Editing a minibinder against a YCII-related domain-containing protein

The target, a YCII-related domain-containing protein: MRVMVMVKATEDSEEGIMPSTDLFEAMGKFNEELANAGIMLSGDGLKPSKLGKRVAFDGASRRVIDGPFAETRELVAGYWIWEVKDMAEAVEWVKRCPNPMPGPSEIEIRPFYEMADFAEIASPEGQASHDRAGEKVAARDGKAG

The starting binder, 63 residues long: EIYRIIFEYLKKEGIDPLDAWQALMSFNRRSLRFLKKFLKKTKDPEVKEALEELLKVKEKVFR

Here is the predicted structure of the unmutated complex.
């Protein structure tokens, strides 16, 4: 199963405060472990929400909202995508992660929808079309390197 | 150790510290190309070795 693993923002990350060198090295080592275990599919960091925008949809209305955004603990500072056996495995890997922030923080784990989640509503033709789209994206990513 | 070596090199090359940090931690094709550019550019053997080691790990994800 695939999971999105979200490093939740803190006041420090929202202020753009750099991690310490020790945290830097610890996180790099953890990422190497994930890569070597075949767990990591991708990972990236996000800039503070003050550099972000939201577009609010309401009927025909499209309203642009500038950051920073409220509820820091609901914001995302970084993420991974992992391939794991189950949620229990994802939790155990996250427990091995160094704290990604200078102070108390949280990492949120959320499963992706998978093809099995669509099987009861998909026709055989719909299923084949969805599989072809996935293959095309994978081929593009391989050639983009 | 390799992260510190590369980070200091990227800063010296004028890369914003947060962008340098993100490039080191990211596992995507864009960061892979970015780091490969500096691997070709650098003349410092220590930086070159550090970049080669980091890129070896990242390429395991994007073979």
């Amino acid at each position: 199963m695939r999971v999105m693993v979200m490093v939740k923002a803190t006041e420090d990350s929202e202020e753009g405060i750099m991690p310490s060198t020790d945290l830097f090295e610890a996180m790099g080592k953890f990422n190497e472990e994930l890569a070597n275990a075949g767990i990591m599919l991708s990972g990236d960091g996000l800039k503070p929400s003050k550099l972000g925008k939201r577009v609010a949809f309401d009927g025909a209305s499209r309203r642009v909202i500038d950051g920073p955004f409220a509820e820091t603990r609901e914001l995302v500072a970084g993420y991974w995508i992992w391939e794991v056996k189950d949620m229990a495995e994802a939790v155990e890997w996250v427990k091995r992660c160094p704290n990604p922030m200078p102070g108390p923080s949280e990492i949120e784990i959320r499963p992706f929808y998978e093809m099995a989640d669509f099987a009861e509503i998909a026709s055989p033709e719909g299923q084949a079309s969805h599989d072809r789209a996935g293959e095309k994206v994978a081929a593009r990513d391989g050639k983009a390197g | 150790e390799i992260y510190r070596i590369i980070f200091e090199y990227l800063k010296k090359e004028g890369i914003d510290p947060l962008d340098a940090w993100q490039a080191l931690m990211s596992f995507n094709r864009r960061s892979l190309r970015f780091l490969k550019k500096f691997l070709k550019k650098t003349k410092d053997p220590e930086v070159k070795e550090a970049l080669e080691e980091l890129l070896k790990v990242k390429e395991k994800v994007f073979r």

The site on the target combines a helical face running from T21 to N36, a strand from L41 to G45, and the loop residues G16, M18, P19 and M40. The binder meets it with helices 1, 2 and 4 and the loop after helix 2. Nothing here is measured: every structure and every effect on binding is a prediction. Each step edits the best design so far and is compared with it.

1. Q: Would dropping E1G from consideration mean missing a better predicted binder? A: Yes, predicted binding improves. The binder's first residue only grazes target E25, whether as glutamate or glycine, but binder R4 gains a salt bridge with target D22 and a backbone hydrogen bond to target E25. Removing a negative charge beside an acidic patch plausibly helps. E1G is carried forward.

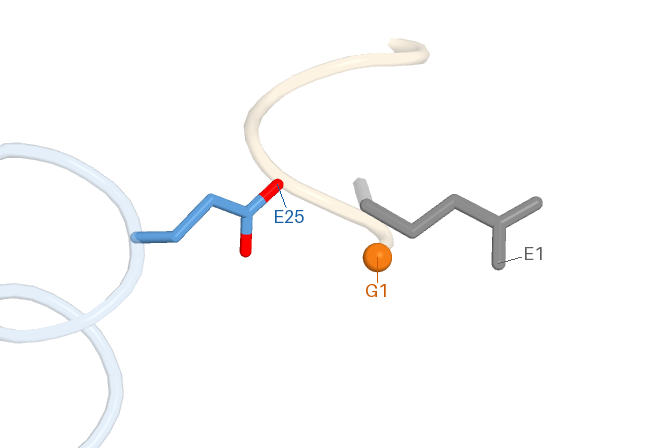
E1G beside target E25, with the old side chain in gray, the new one in orange and target residues in blue. The close-ups each come from a single predicted structure, whose polar contacts are dashed; some don't hold up in repeat predictions, and the text doesn't count them.

2. Q: Would the Y3F/F7W variant be expected to bind less well? A: Yes, far less well. In helix 1, binder Y3 hydrogen-bonds to target E32 and the backbone of G28. Phenylalanine lacks the hydroxyl and loses those bonds, resting against target F24 and G28. Binder W7 keeps the contact with target M18 and adds F24. The missing hydroxyl is a likely cause, though the bulkier tryptophan may contribute. Neither edit is kept.

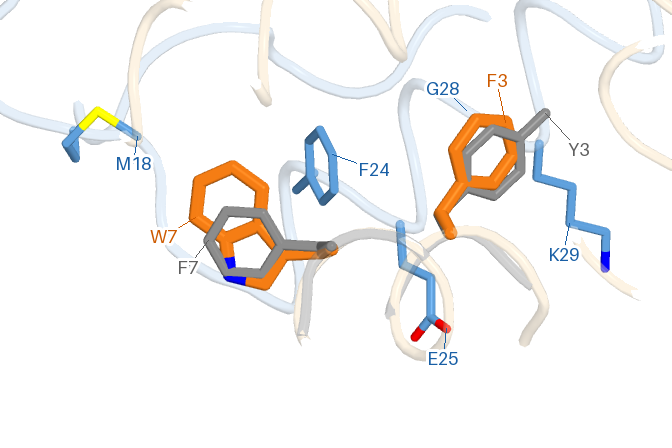
Y3F/F7W near target M18, F24, E25, G28 and E32, with the old binder laid onto the new pose.

3. Q: In which direction does I2K/Q22N push predicted binding? A: Upward. In helix 1, binder I2 hardly reaches target E25 and E32, whereas lysine forms a salt bridge with E32. In helix 2, the shorter N22 retains glutamine's hydrogen bond to target D44 and trades packing against G45 for a bond to its backbone. Binder S26 loses its bond to target D44. Either new polar contact could explain the gain, and both edits are carried forward.

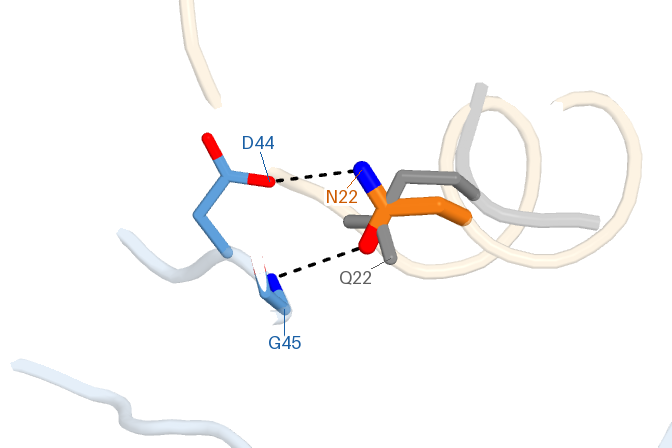
Q22N beside target D44 and G45.

4. Q: Would R4P/M25T leave the binder binding any differently in the model? A: Yes, more weakly. Binder P4 lies against target E25 but lacks the backbone hydrogen bond that R4 has. In helix 2, binder T25 touches target F24 in place of M27, and binder W21 loses target L23 and M27. Proline may disturb helix 1, and threonine may be too short to replace methionine's packing; this step cannot separate the two. Both are set aside.

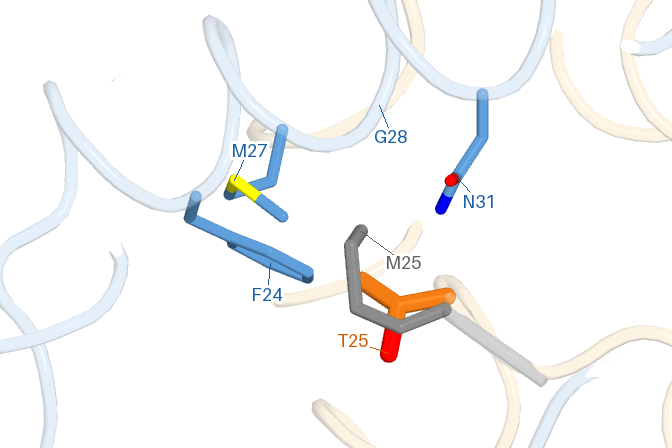
M25T among target F24, M27, G28 and N31.

5. Q: Is V61W likely to strengthen binding? A: No, it is predicted to weaken it. Binder V61, in helix 4, nestles against target A35, M40 and L41. Tryptophan adds contact with target S42 and a hydrogen bond to the M40 backbone, but leaves A35. A compact side chain seems to fit this patch better, despite the new contacts. Valine stays.

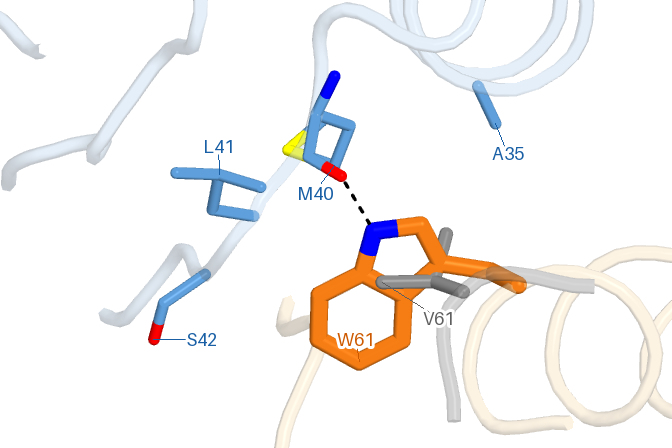
V61W among target A35, M40, L41 and S42.

6. Q: Does G1N/W21F damage predicted binding? A: It doesn't; binding is about stable. Binder N1 rests against target E25, and the backbone hydrogen bonds to that residue disappear while binder R4 gains a salt bridge with it. In helix 2, F21 keeps tryptophan's contacts with target M18, P19 and F24 but gives up L23 and M27. A smaller ring apparently covers enough of this hydrophobic patch. The best design so far is unchanged.

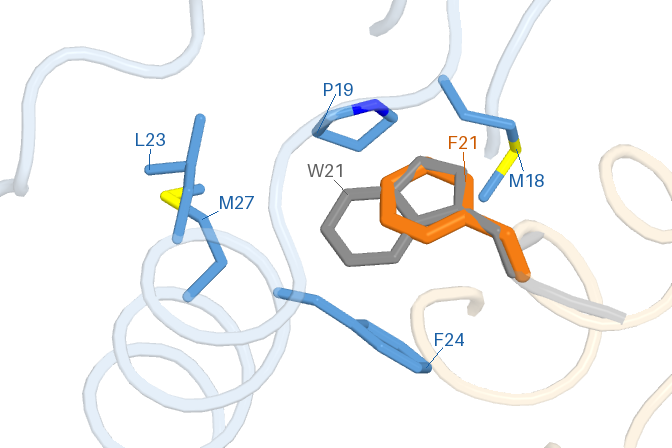
W21F against target M18, P19, L23, F24 and M27.

7. Q: Would passing over K2R/Y3N mean missing a better predicted binder? A: No, predicted binding declines. Binder R2 preserves the salt bridge with target E32. Binder N3, however, touches only target F24, losing tyrosine's packing and hydrogen bonds along E25, G28 and E32. Asparagine is polar but probably too short to stand in, making it the likelier culprit of the pair. Neither edit is kept.

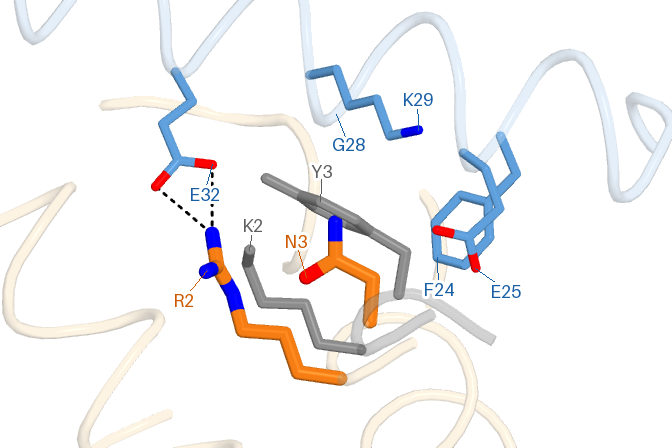
K2R/Y3N near target F24, E25, G28 and E32.

8. Q: Would the K11R/L18H variant be expected to bind less well? A: No, it is expected to bind better. Binder position 11, in helix 1, makes no lasting target contact as lysine or arginine. In helix 2, binder L18 lies against target G16 and M18; histidine keeps M18 and hydrogen-bonds to the G16 backbone. A polar side chain may suit this loop, but the gain cannot be assigned to either edit. Both are carried forward.

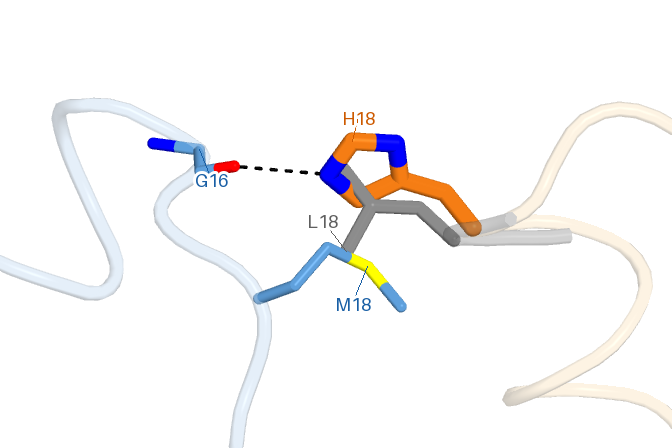
L18H beside target G16 and M18.

9. Q: In which direction does G1S/W21Y push predicted binding? A: Nowhere much; it stays about level. Binder S1 hydrogen-bonds to target E25, as the glycine backbone does, and also rests against it. Binder Y21 keeps target M18 and F24 and picks up P19. Together with step 6, this suggests that position 21 accepts different aromatic rings and position 1 accepts small, uncharged residues. G1 and W21 stay.

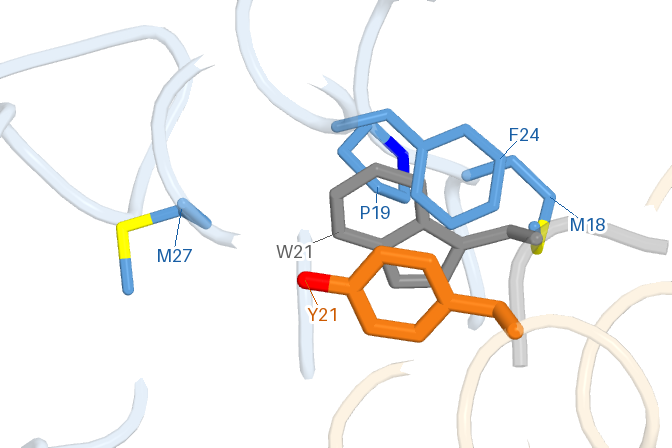
W21Y near target M18, P19, F24 and M27.

10. Q: Would H18T leave the binder binding any differently in the model? A: No, essentially no differently. Threonine loses histidine's hydrogen bond to the target G16 backbone and only brushes target M18. Those contacts therefore seem to contribute little, which cautions against crediting the hydrogen bond for the gain in step 8. Histidine stays.

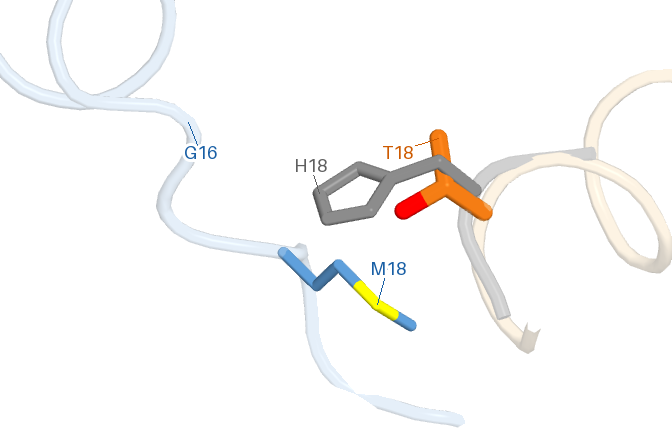
H18T beside target G16 and M18.

11. Q: Is H18Y/F27L likely to strengthen binding? A: No, it is predicted to weaken it greatly. Binder Y18 hydrogen-bonds to the backbone of target G16 and I17 and still touches M18. In the loop after helix 2, binder F27 spans target N31, A35, M40 and S42, while leucine reaches only M40 and S42. Binder V61 also loses target M40. The lost packing points to F27L, although this pair alone cannot prove it. Both edits are set aside.

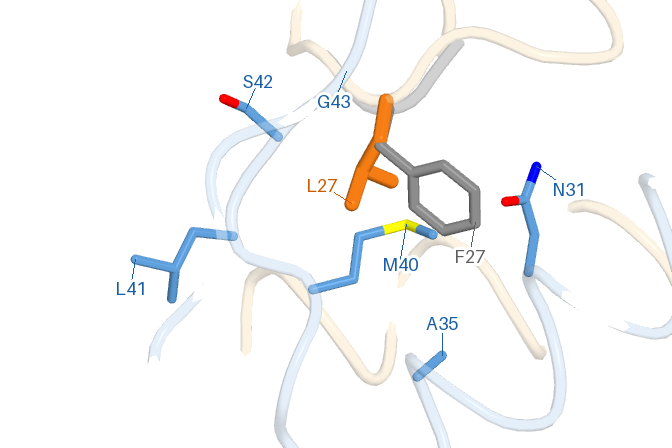
F27L among target N31, A35, M40, S42 and G43.

12. Q: Does Y3A/R4Q damage predicted binding? A: It does; binding suffers heavily. Binder Q4 keeps arginine's contact with target T21 and its backbone hydrogen bond to E25, though it carries no charge. Binder A3 touches only target F24, abandoning tyrosine's contacts with E25, G28 and E32. As in steps 2 and 7, losing the tyrosine accompanies a decline, though always alongside another edit. Neither edit is kept.

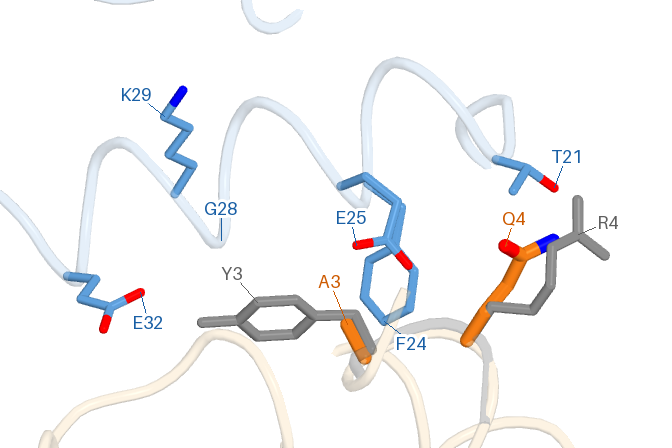
Y3A/R4Q near target T21, F24, E25, G28 and E32.

13. Q: Would leaving out K2Q/S26R mean missing a better predicted binder? A: No, predicted binding falls sharply. Binder Q2 loses lysine's salt bridge with target E32. In the binder loop, S26 simply rests against target D44, whereas arginine adds a salt bridge with it and a hydrogen bond to the G45 backbone. Meanwhile binder N22 loses its bonds to those same residues, and binder F27 loses target A35. Arginine may displace useful neighbours, and the lost charge at position 2 may also count. K2 and S26 stay.

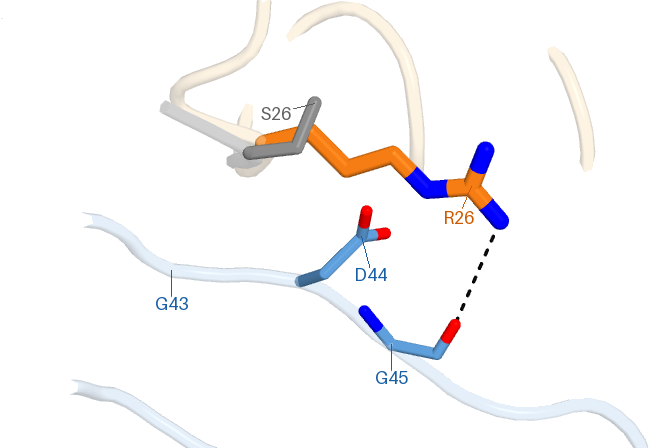
S26R beside target G43, D44 and G45.

14. Q: Would F27L on its own be expected to bind less well? A: Yes, far less well. The backbone-to-backbone hydrogen bond with target G43 survives, but contact with target N31 and A35 is lost, and binder V61 again parts from target M40. This edit is enough to produce a large decline like that of step 11. The broad ring probably fills the space between the target's helix and strand in a way leucine cannot. Phenylalanine stays.

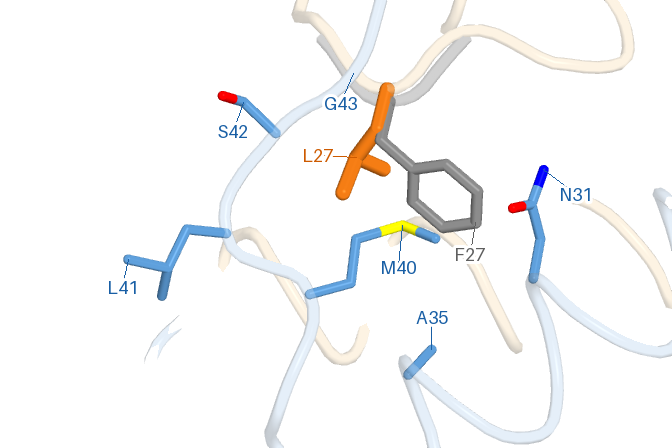
F27L as a single edit among target N31, A35, M40, S42 and G43.

15. Q: In which direction does H18N push predicted binding? A: Neither way to any real extent. Asparagine stays against target M18 but lacks histidine's hydrogen bond to the G16 backbone. As with threonine in step 10, that bond appears dispensable. The best design so far keeps H18.

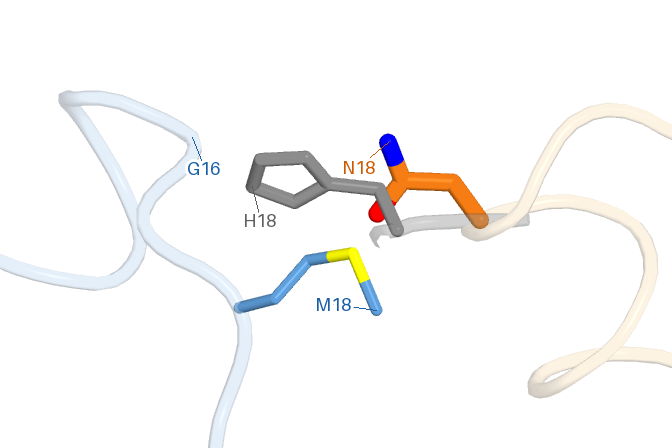
H18N beside target G16 and M18.

16. Q: Would H18P/V61K leave the binder binding any differently in the model? A: Yes, more weakly. Binder P18 keeps target M18 and loses the G16 bond, a loss tolerated in earlier steps. Binder K61 touches target A35 but neither M40 nor L41, and binder F27 loses target N31. A charged side chain probably suits this hydrophobic patch poorly, though proline could also alter helix 2. Neither edit is kept.

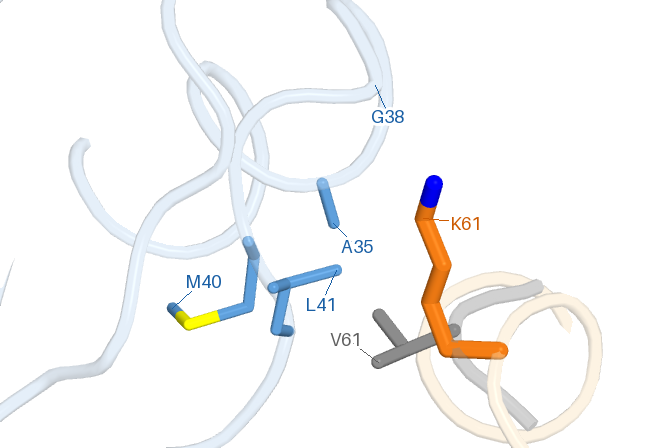
V61K near target A35, M40 and L41.

17. Q: Is V57I likely to strengthen binding? A: No, it is predicted to be about neutral. In helix 4, valine and isoleucine both lie against target E32. The extra carbon finds no new partner, which may be why little changes. Valine stays.

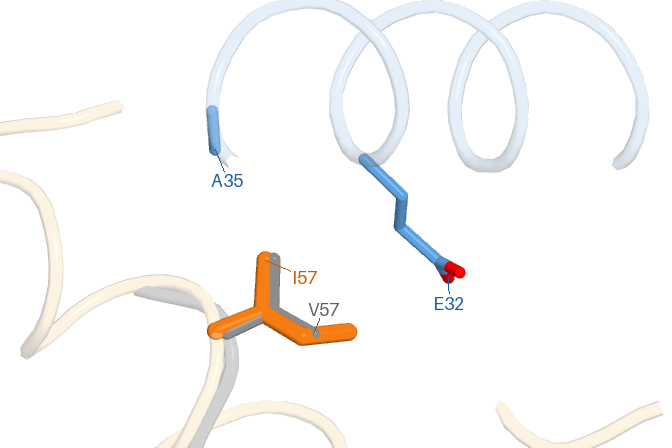
V57I near target E32 and A35.

The best design overall comes from step 8. It carries E1G/I2K/K11R/L18H/Q22N and is predicted to bind far better than the start, with a confidently modelled interface.

Its sequence: GKYRIIFEYLRKEGIDPHDAWNALMSFNRRSLRFLKKFLKKTKDPEVKEALEELLKVKEKVFR

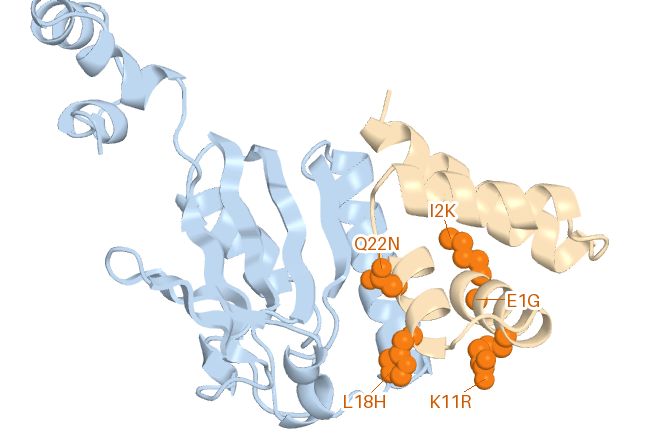
The whole final complex, with the target in pale blue, the binder in pale orange and side chains that differ from the start as orange spheres.

What does this target want from a binder? The predictions favor aromatic anchors at binder positions 27 and 3. The clearest case is F27, whose ring lies across target N31, A35, M40 and S42 while its backbone pairs with G43. At position 3 they favor tyrosine, which both packs and hydrogen-bonds around target G28 and E32, although every replacement comes with a second edit.

Around these anchors, the predictions favor a compact hydrophobic residue at binder position 61 and an aromatic ring at 21, facing target M18 and F24. Near the acidic target E25 and E32, they favor a small, uncharged residue at binder position 1 and, less certainly, a positive one at 2. The favored design also sets binder M25 against target M27, and the short polar N22, S26 and N28 against target D44. Binder position 18 tolerates histidine, threonine or asparagine, and 57 tolerates valine or isoleucine.

The predictions argue against leucine at binder position 27, tryptophan at 61 and giving up the tyrosine at 3. On the evidence of paired edits, they also discourage proline at 4, threonine at 25, arginine at 26 and lysine at 61. A new hydrogen bond or salt bridge is no guarantee of better predicted binding when established contacts are lost with it.